User: How does this starting nanobody sit on its target, the quinol monooxygenase YgiN from Weissella soli?

Target: MSSIMYLIETTVKEENKAAALELIDRLVESTKKEAGAVDYHWSINGDKINIIEHYADNVATKLHLDGFAVNFGEDFSNLFDVHSCTVYGDPNAEVKEILDGFGAVYMTTVNGFVNSK

Nanobody: QVQLVESGGGLVQAGGSLRLSCAASESLLNFRYTGWFRQAPGPEREFVATISRSGRITYYRNSVKGRFTISRDNAKNTVYLQMNNMKPEDTAVYYCAAPRRPLFLSEKDFDYWGQGTQVTVSS

Co-folded model of the target and the binder:
């Protein structure tokens, strides 16, 4: 119920790859400091760059999304082409309104677990 | 075609206030966000503020946070930018804009633009 996870799938043009990797480093360092950021993984295969994200609750998710929008969003938009955002969890109306802006598709949990820390 | 029209620009002394309005030819509720950008002399428009159609989500450029307030009145189909404690660096043409796609607060993510309204802040 409380955990919110999402997968973002992108492509990056070769000419933007060096700048994209630099931005990824900045995003990882910033997100690492956020309360409630559980997992934040960027992965690459050719021109595809995917992001797996996990936040402890709605508050942590909104903290990340607000910071992303204000501090990184323009640079991200200039460098990455987002193709999908798939959300696992049940975000509240406020978080959902932000994620809807990314074209999110919401998956209802059937079963699973998250190990607490 | 969507038409956005800004109004309320003008000359104001530093420390003063001004309120901009943005009206549209169709419902602004058709867009997930409505925002304000500005352009001083130069080629690039910079993000100022944005508000979601529910009014629940607002974002501000750091340099205007605490001084500017974006709001909306859905009954009047209008979005406002209240600009307080204005500074000479706020001088620019201000544009109302609406996105077609996901919001990343970038000029390129907004497809519909007004013609702009001049705001000049004298020292």

Advisor: All structures and binding changes here are computed, not confirmed by measurement. Numbering is sequential along each chain.

The site is mostly helical. In the binder's CDR2, Ser52, Ser54 and Arg56 converge on target Glu97, while Ile57 and Tyr59 lie against neighboring helical surface. CDR3 covers target Phe68, Ala69, Phe76 and Phe102 and hydrogen-bonds to Ser77. From CDR1, Arg32 rests on target Asp100.

User: The first round is N30S/L105Y. Binder Asn30 has no steady contact, and Leu105 touches target Ala69 and Val70. Does binding survive intact?

Advisor: Yes, it is predicted to improve, making this the baseline. Tyr105 packs against target Phe68, Ala69, Gly73 and Phe102, partly displacing binder Phe104. Binder Tyr33 and Leu103 also gain contacts. The ring probably suits this nonpolar patch, though its effect isn't separated from that of Ser30, which makes no contact.

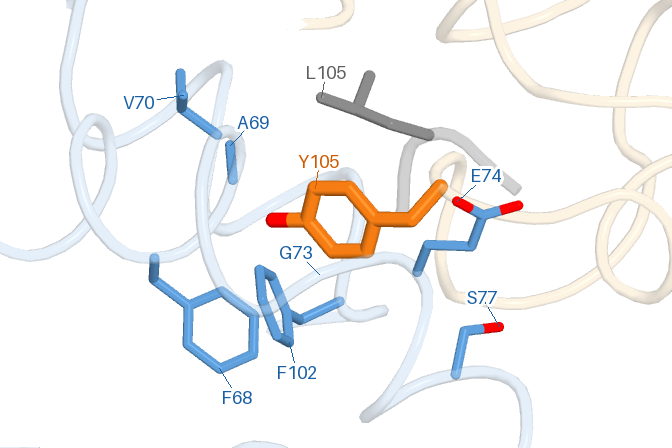
L105Y, old side chain gray and new orange, with target residues including Phe68, Ala69 and Phe102 in blue. Here and below, any dashes link polar atoms that lie close in one sampled model; the text follows the consensus of the predictions, so the two can differ.

User: Neither binder Thr34 nor Phe110 steadily touches the target. Rate T34M/F110Y: helps, hurts, or neutral?

Advisor: It helps in the prediction and becomes the baseline. Neither new residue reaches the target, though binder Tyr33 now packs against target Gly101. The contacts don't really explain the gain.

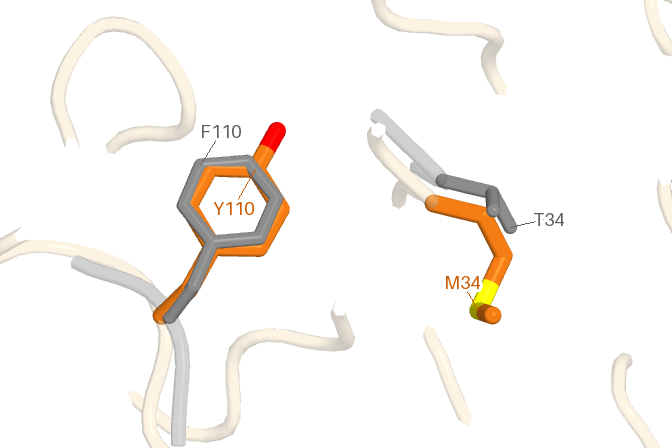
T34M/F110Y, with no target residue close enough to draw.

User: Consider S106T/D109N. Binder Ser106 touches target Glu74 and hydrogen-bonds to Asn78, while Asp109 bonds to target Ser77. Does it raise, lower, or preserve binding?

Advisor: It lowers predicted binding. Asn109 keeps its bond, but Thr106 loses the one to target Asn78, a possible cause.

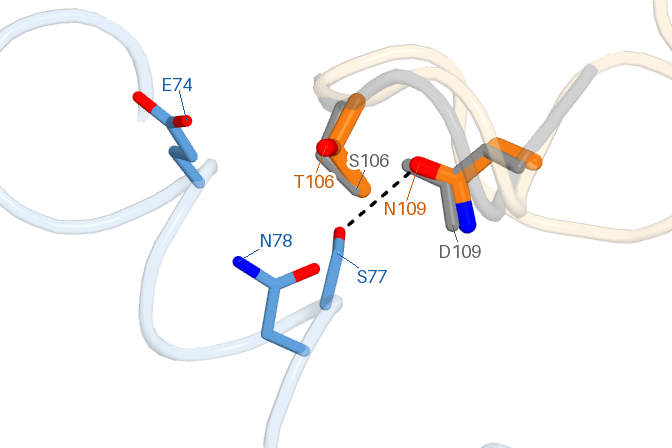
S106T/D109N beside target Glu74, Ser77 and Asn78.

User: S52V/S106L replaces the binder serines that hydrogen-bond to target Glu97 and Asn78. Might it bind more poorly?

Advisor: Yes, far poorer binding is expected, with no reliable pose. Neither hydrocarbon side chain can replace a hydroxyl's hydrogen bond, which may be why.

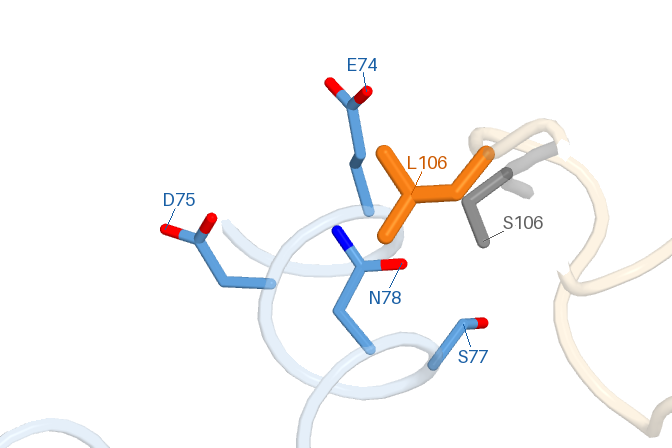
S106L laid onto the baseline pose, near target Glu74 and Asn78.

User: Assume Y33R/S54T is introduced. Binder Tyr33 bonds to target Glu97's backbone and touches Gly101, while Ser54 grips Glu97 through backbone and side chain. Is binding predicted to drop?

Advisor: Yes, sharply, and the placement becomes uncertain. Position 33 may need a ring, or threonine's extra methyl may crowd target Glu97.

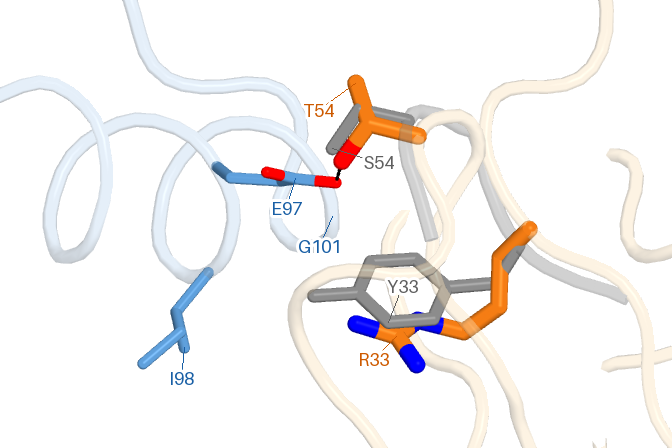
Y33R/S54T near target Glu97, Ile98 and Gly101.

User: R32S/S54R/Y105R changes the binder's contacts with target Asp100, Glu97 and the Phe68 patch, respectively. Is it an upgrade?

Advisor: No, a large predicted downgrade, without a trustworthy pose. Putting charge on a nonpolar patch is plausibly costly, but all three edits are suspects.

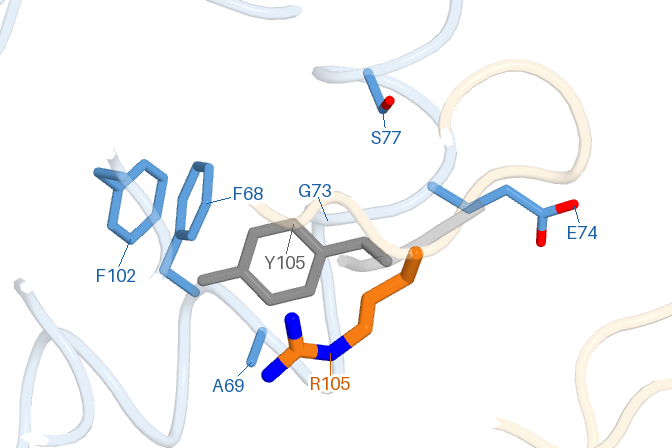
Y105R beside target Phe68, Ala69 and Phe102.

User: Binder Arg56 touches target Glu94 and forms a salt bridge with Glu97, whose backbone Tyr33 holds. Does binding survive Y33Q/R56M intact?

Advisor: No, it weakens greatly in the model, which finds no convincing arrangement. Losing the ring, the charge pairing or both could be responsible.

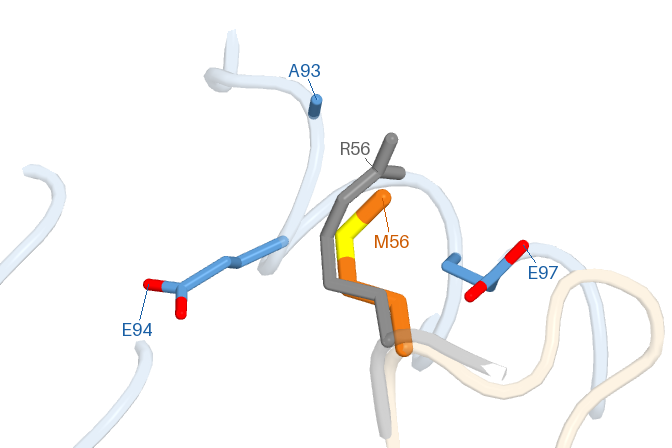
R56M near target Ala93, Glu94 and Glu97.

User: Rate Y33R/S52N, where both original binder residues hydrogen-bond to target Glu97.

Advisor: It is predicted to hurt badly, leaving the pose unresolved. Asparagine can donate hydrogen bonds but may be too long here. Arg33 is also present again, so the cause stays ambiguous.

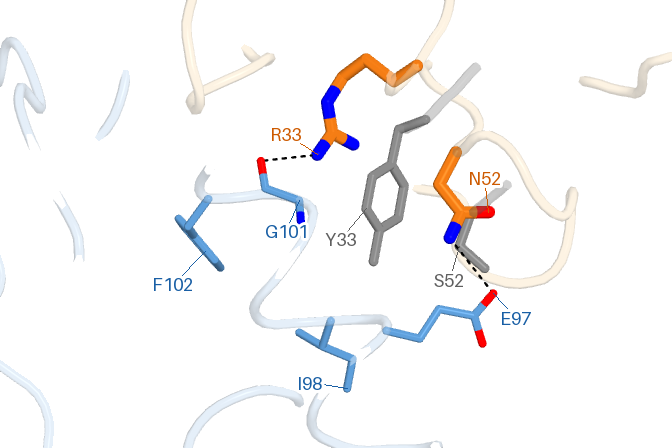
Y33R/S52N near target Glu97, Ile98 and Gly101.

User: Consider R56Q/P102A. Binder Arg56 pairs with target Glu97, and Pro102 leans on target Phe102. Which way does binding go?

Advisor: Down, by prediction. Gln56 only grazes target Glu97, and Ala102 only grazes target Gly101. Binder Arg32, Tyr33 and Leu103 lose contacts too. The missing salt bridge and a shifted loop may both contribute.

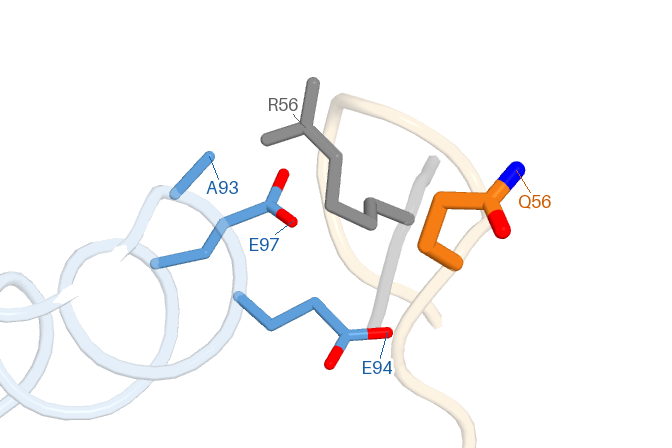
R56Q near target Ala93, Glu94 and Glu97.

User: Binder Ser54 holds target Glu97, and Tyr105 covers the Phe68 patch. Might S54D/Y105P bind more poorly?

Advisor: Yes, much poorer binding is expected, and no dependable pose emerges. Aspartate would likely repel the glutamate, while proline removes the aromatic surface and constrains the loop.

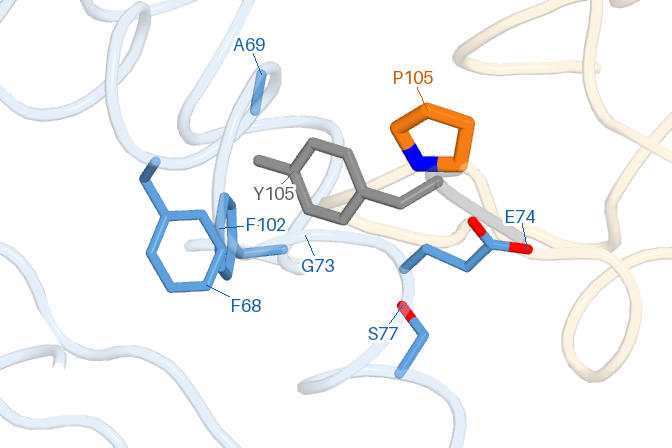
Y105P laid onto the baseline pose, near target Phe68, Ala69 and Phe102.

User: Assume S54H/D109T, replacing the binder's hydrogen-bond partners for target Glu97 and Ser77. Is binding predicted to drop?

Advisor: Yes, steeply, with the docking in doubt. Every Ser54 replacement so far is larger and fares badly, suggesting tight space, although each comes with other edits.

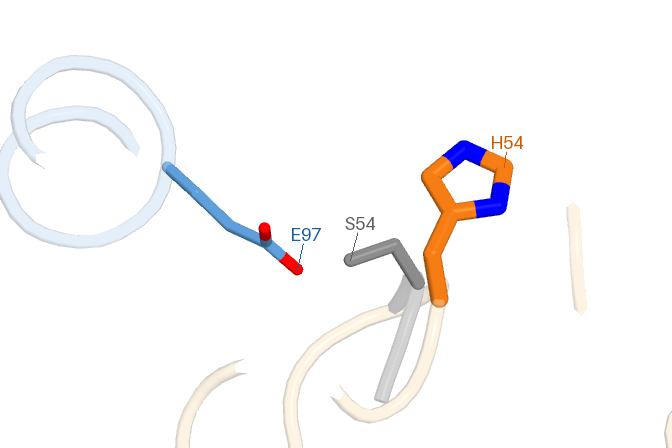
S54H beside target Glu97.

User: Binder Ser52 bonds to target Glu97, Tyr59 bonds to Asp66 and touches Ala69, and Lys108 brushes target Asn78. Is S52I/Y59L/K108R an upgrade?

Advisor: No, a major computed downgrade, lacking a credible pose. Removing two hydroxyls that serve target carboxylates seems a likelier cause than the conservative lysine edit.

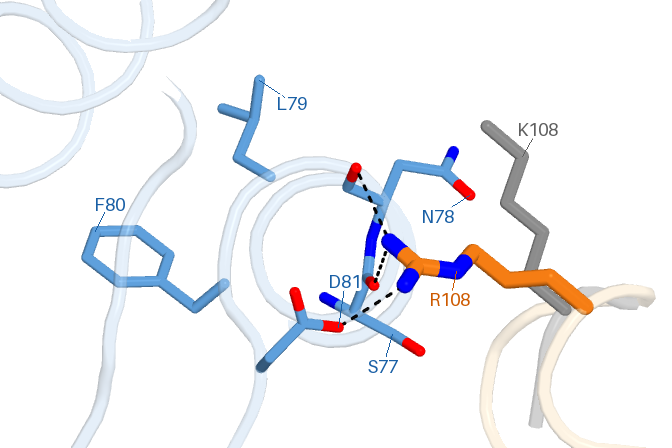
K108R near target Ser77, Asn78 and Asp81.

User: Binder Pro102 touches target Phe102, and Ser106 bonds to Asn78. Binder Leu103 packs against target Phe76, Ser77, Val82 and Phe102, with a backbone bond to Gly101. Does binding survive P102S/L103Q/S106Y intact?

Advisor: No, predicted binding falls heavily and the placement is unreliable. Glutamine may suit leucine's greasy surroundings poorly, and tyrosine may be too bulky at 106.

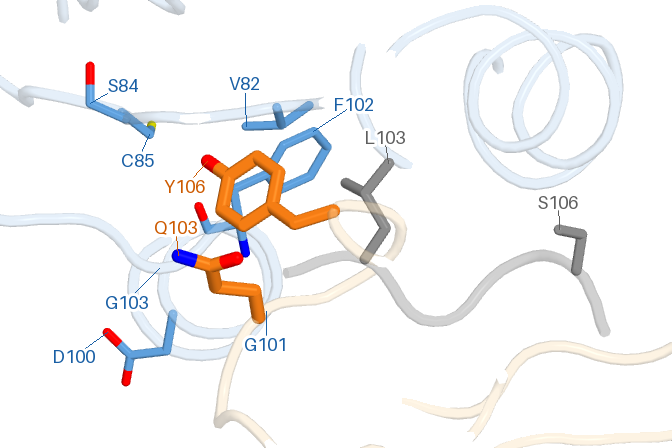
L103Q/S106Y laid onto the baseline pose, near target Val82, Gly101 and Phe102.

User: Binder Tyr33 contacts target Glu97 and Gly101, Arg101 has no steady partner, and Pro102 touches target Phe102. Rate Y33W/R101D/P102G.

Advisor: It helps greatly in the prediction and becomes the baseline. Trp33 trades tyrosine's contacts for packing on target Ile98. Binder Asp101 has no steady contact, and Gly102 just skims target Gly101. Binder Ile57 gains target Lys62, while Ser52, Leu103 and Phe104 lose some packing. The larger ring and a more flexible loop may improve the fit, but no edit can be credited alone.

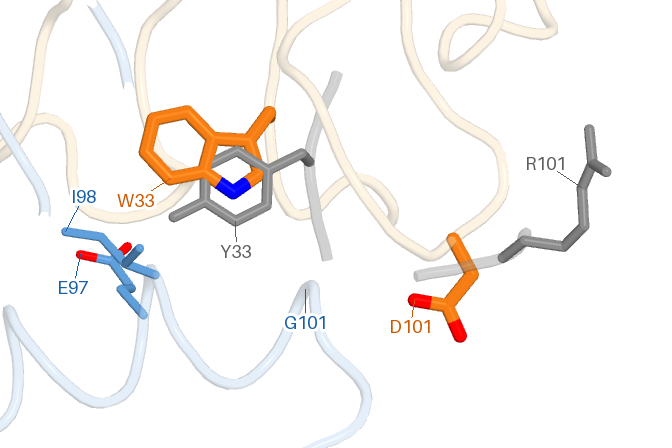
Y33W/R101D near target Glu97, Ile98 and Gly101.

User: Consider I57N/Y59S. Binder Ile57 lies against target Lys62, Glu94 and Ile98, and Tyr59 against Asp66 and Ala69. Does it raise, lower, or preserve binding?

Advisor: It lowers modelled binding. Asn57 gains hydrogen bonds to target Lys62, Glu97 and the Glu94 backbone, but Ser59 loses the Asp66 bond and scarcely reaches Ala69 and Val70. The new bonds apparently don't repay the lost tyrosine and nonpolar surface.

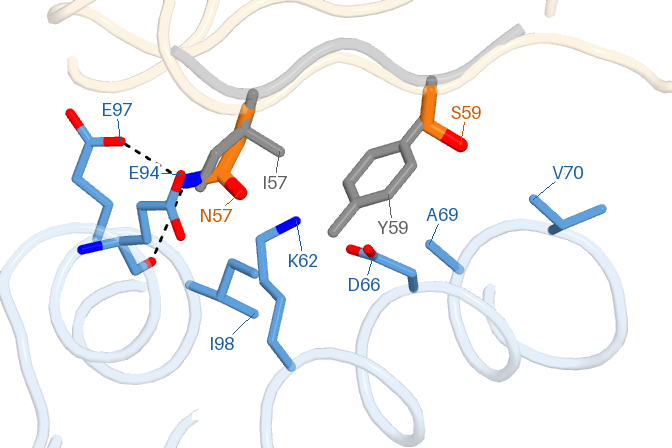
I57N/Y59S near target Lys62, Asp66, Glu94 and Glu97.

User: Binder Tyr59 bonds to target Asp66, and Gly102 skims target Gly101. Might Y59V/G102S bind more poorly?

Advisor: Yes, far poorer binding is expected, with no secure pose. Like leucine and serine, valine probably cannot match tyrosine's reach to target Asp66. Serine may also restrict the loop at 102.

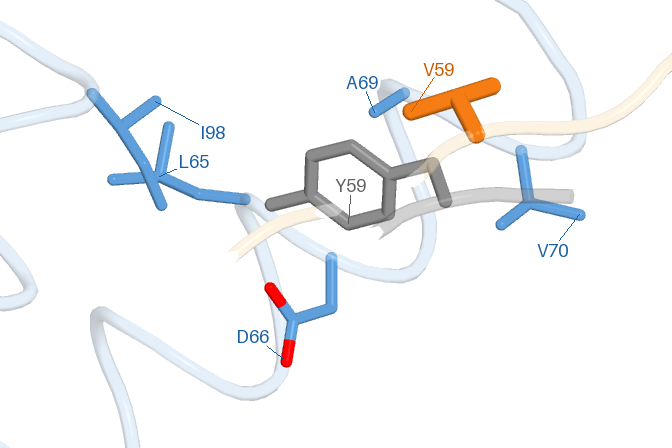
Y59V near target Asp66, Ala69 and Val70.

User: Assume G102R/L103I. Binder Gly102 skims target Gly101, while Leu103 bonds to that residue's backbone and touches target Ser77 and Phe102. Is binding predicted to drop?

Advisor: Yes, by a lot. Both new residues keep the same contacts, so those don't explain it. Backbone strain from losing glycine or adding a beta-branched residue is one possibility.

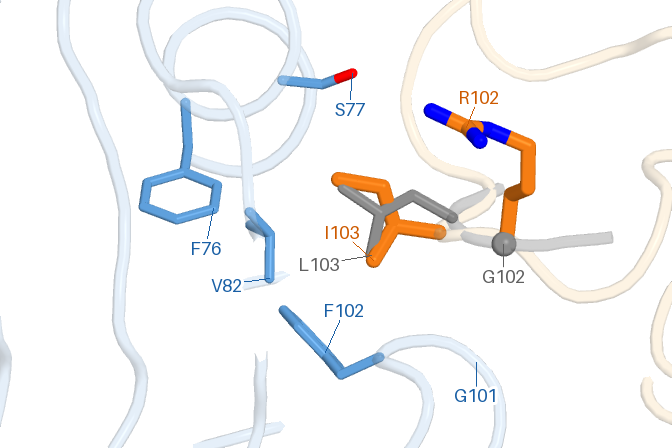
G102R/L103I near target Ser77, Gly101 and Phe102.

User: Which design is best overall, and what does this target want?

Advisor: The round 14 design, carrying N30S/Y33W/T34M/R101D/P102G/L105Y/F110Y, is predicted to bind far better than the start, with a confidently modelled interface.

Final sequence: QVQLVESGGGLVQAGGSLRLSCAASESLLSFRWMGWFRQAPGPEREFVATISRSGRITYYRNSVKGRFTISRDNAKNTVYLQMNNMKPEDTAVYYCAAPRDGLFYSEKDYDYWGQGTQVTVSS

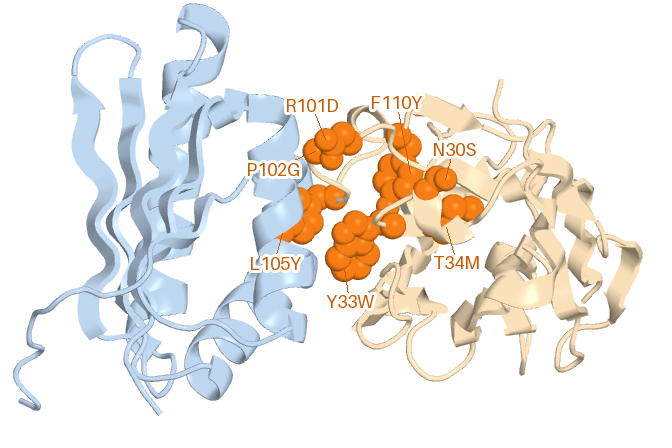
The final complex, target pale blue and binder pale orange, with side chains that differ from the start as orange spheres.

The predictions favor small hydroxyl residues at binder positions 52 and 54 for target Glu97, and at 106 for target Asn78. They favor aromatics on the binder: Trp33 on target Ile98, Tyr59 reaching Asp66, and Tyr105 over Phe68, Ala69 and Phe102. Nonpolar binder residues Ile57 and Leu103 add packing, Gly102 may let CDR3 settle, and Arg32, Lys108 and Asp109 hold target Asp100 and Ser77 at the edges.

They disfavor enlarging those three serines, replacing the rings with nonaromatic residues, or placing an acid beside target Glu97. Variants replacing binder Arg56 also fare worse, though it is not among the final design's main contacts. Because every round combines edits, each preference remains an inference.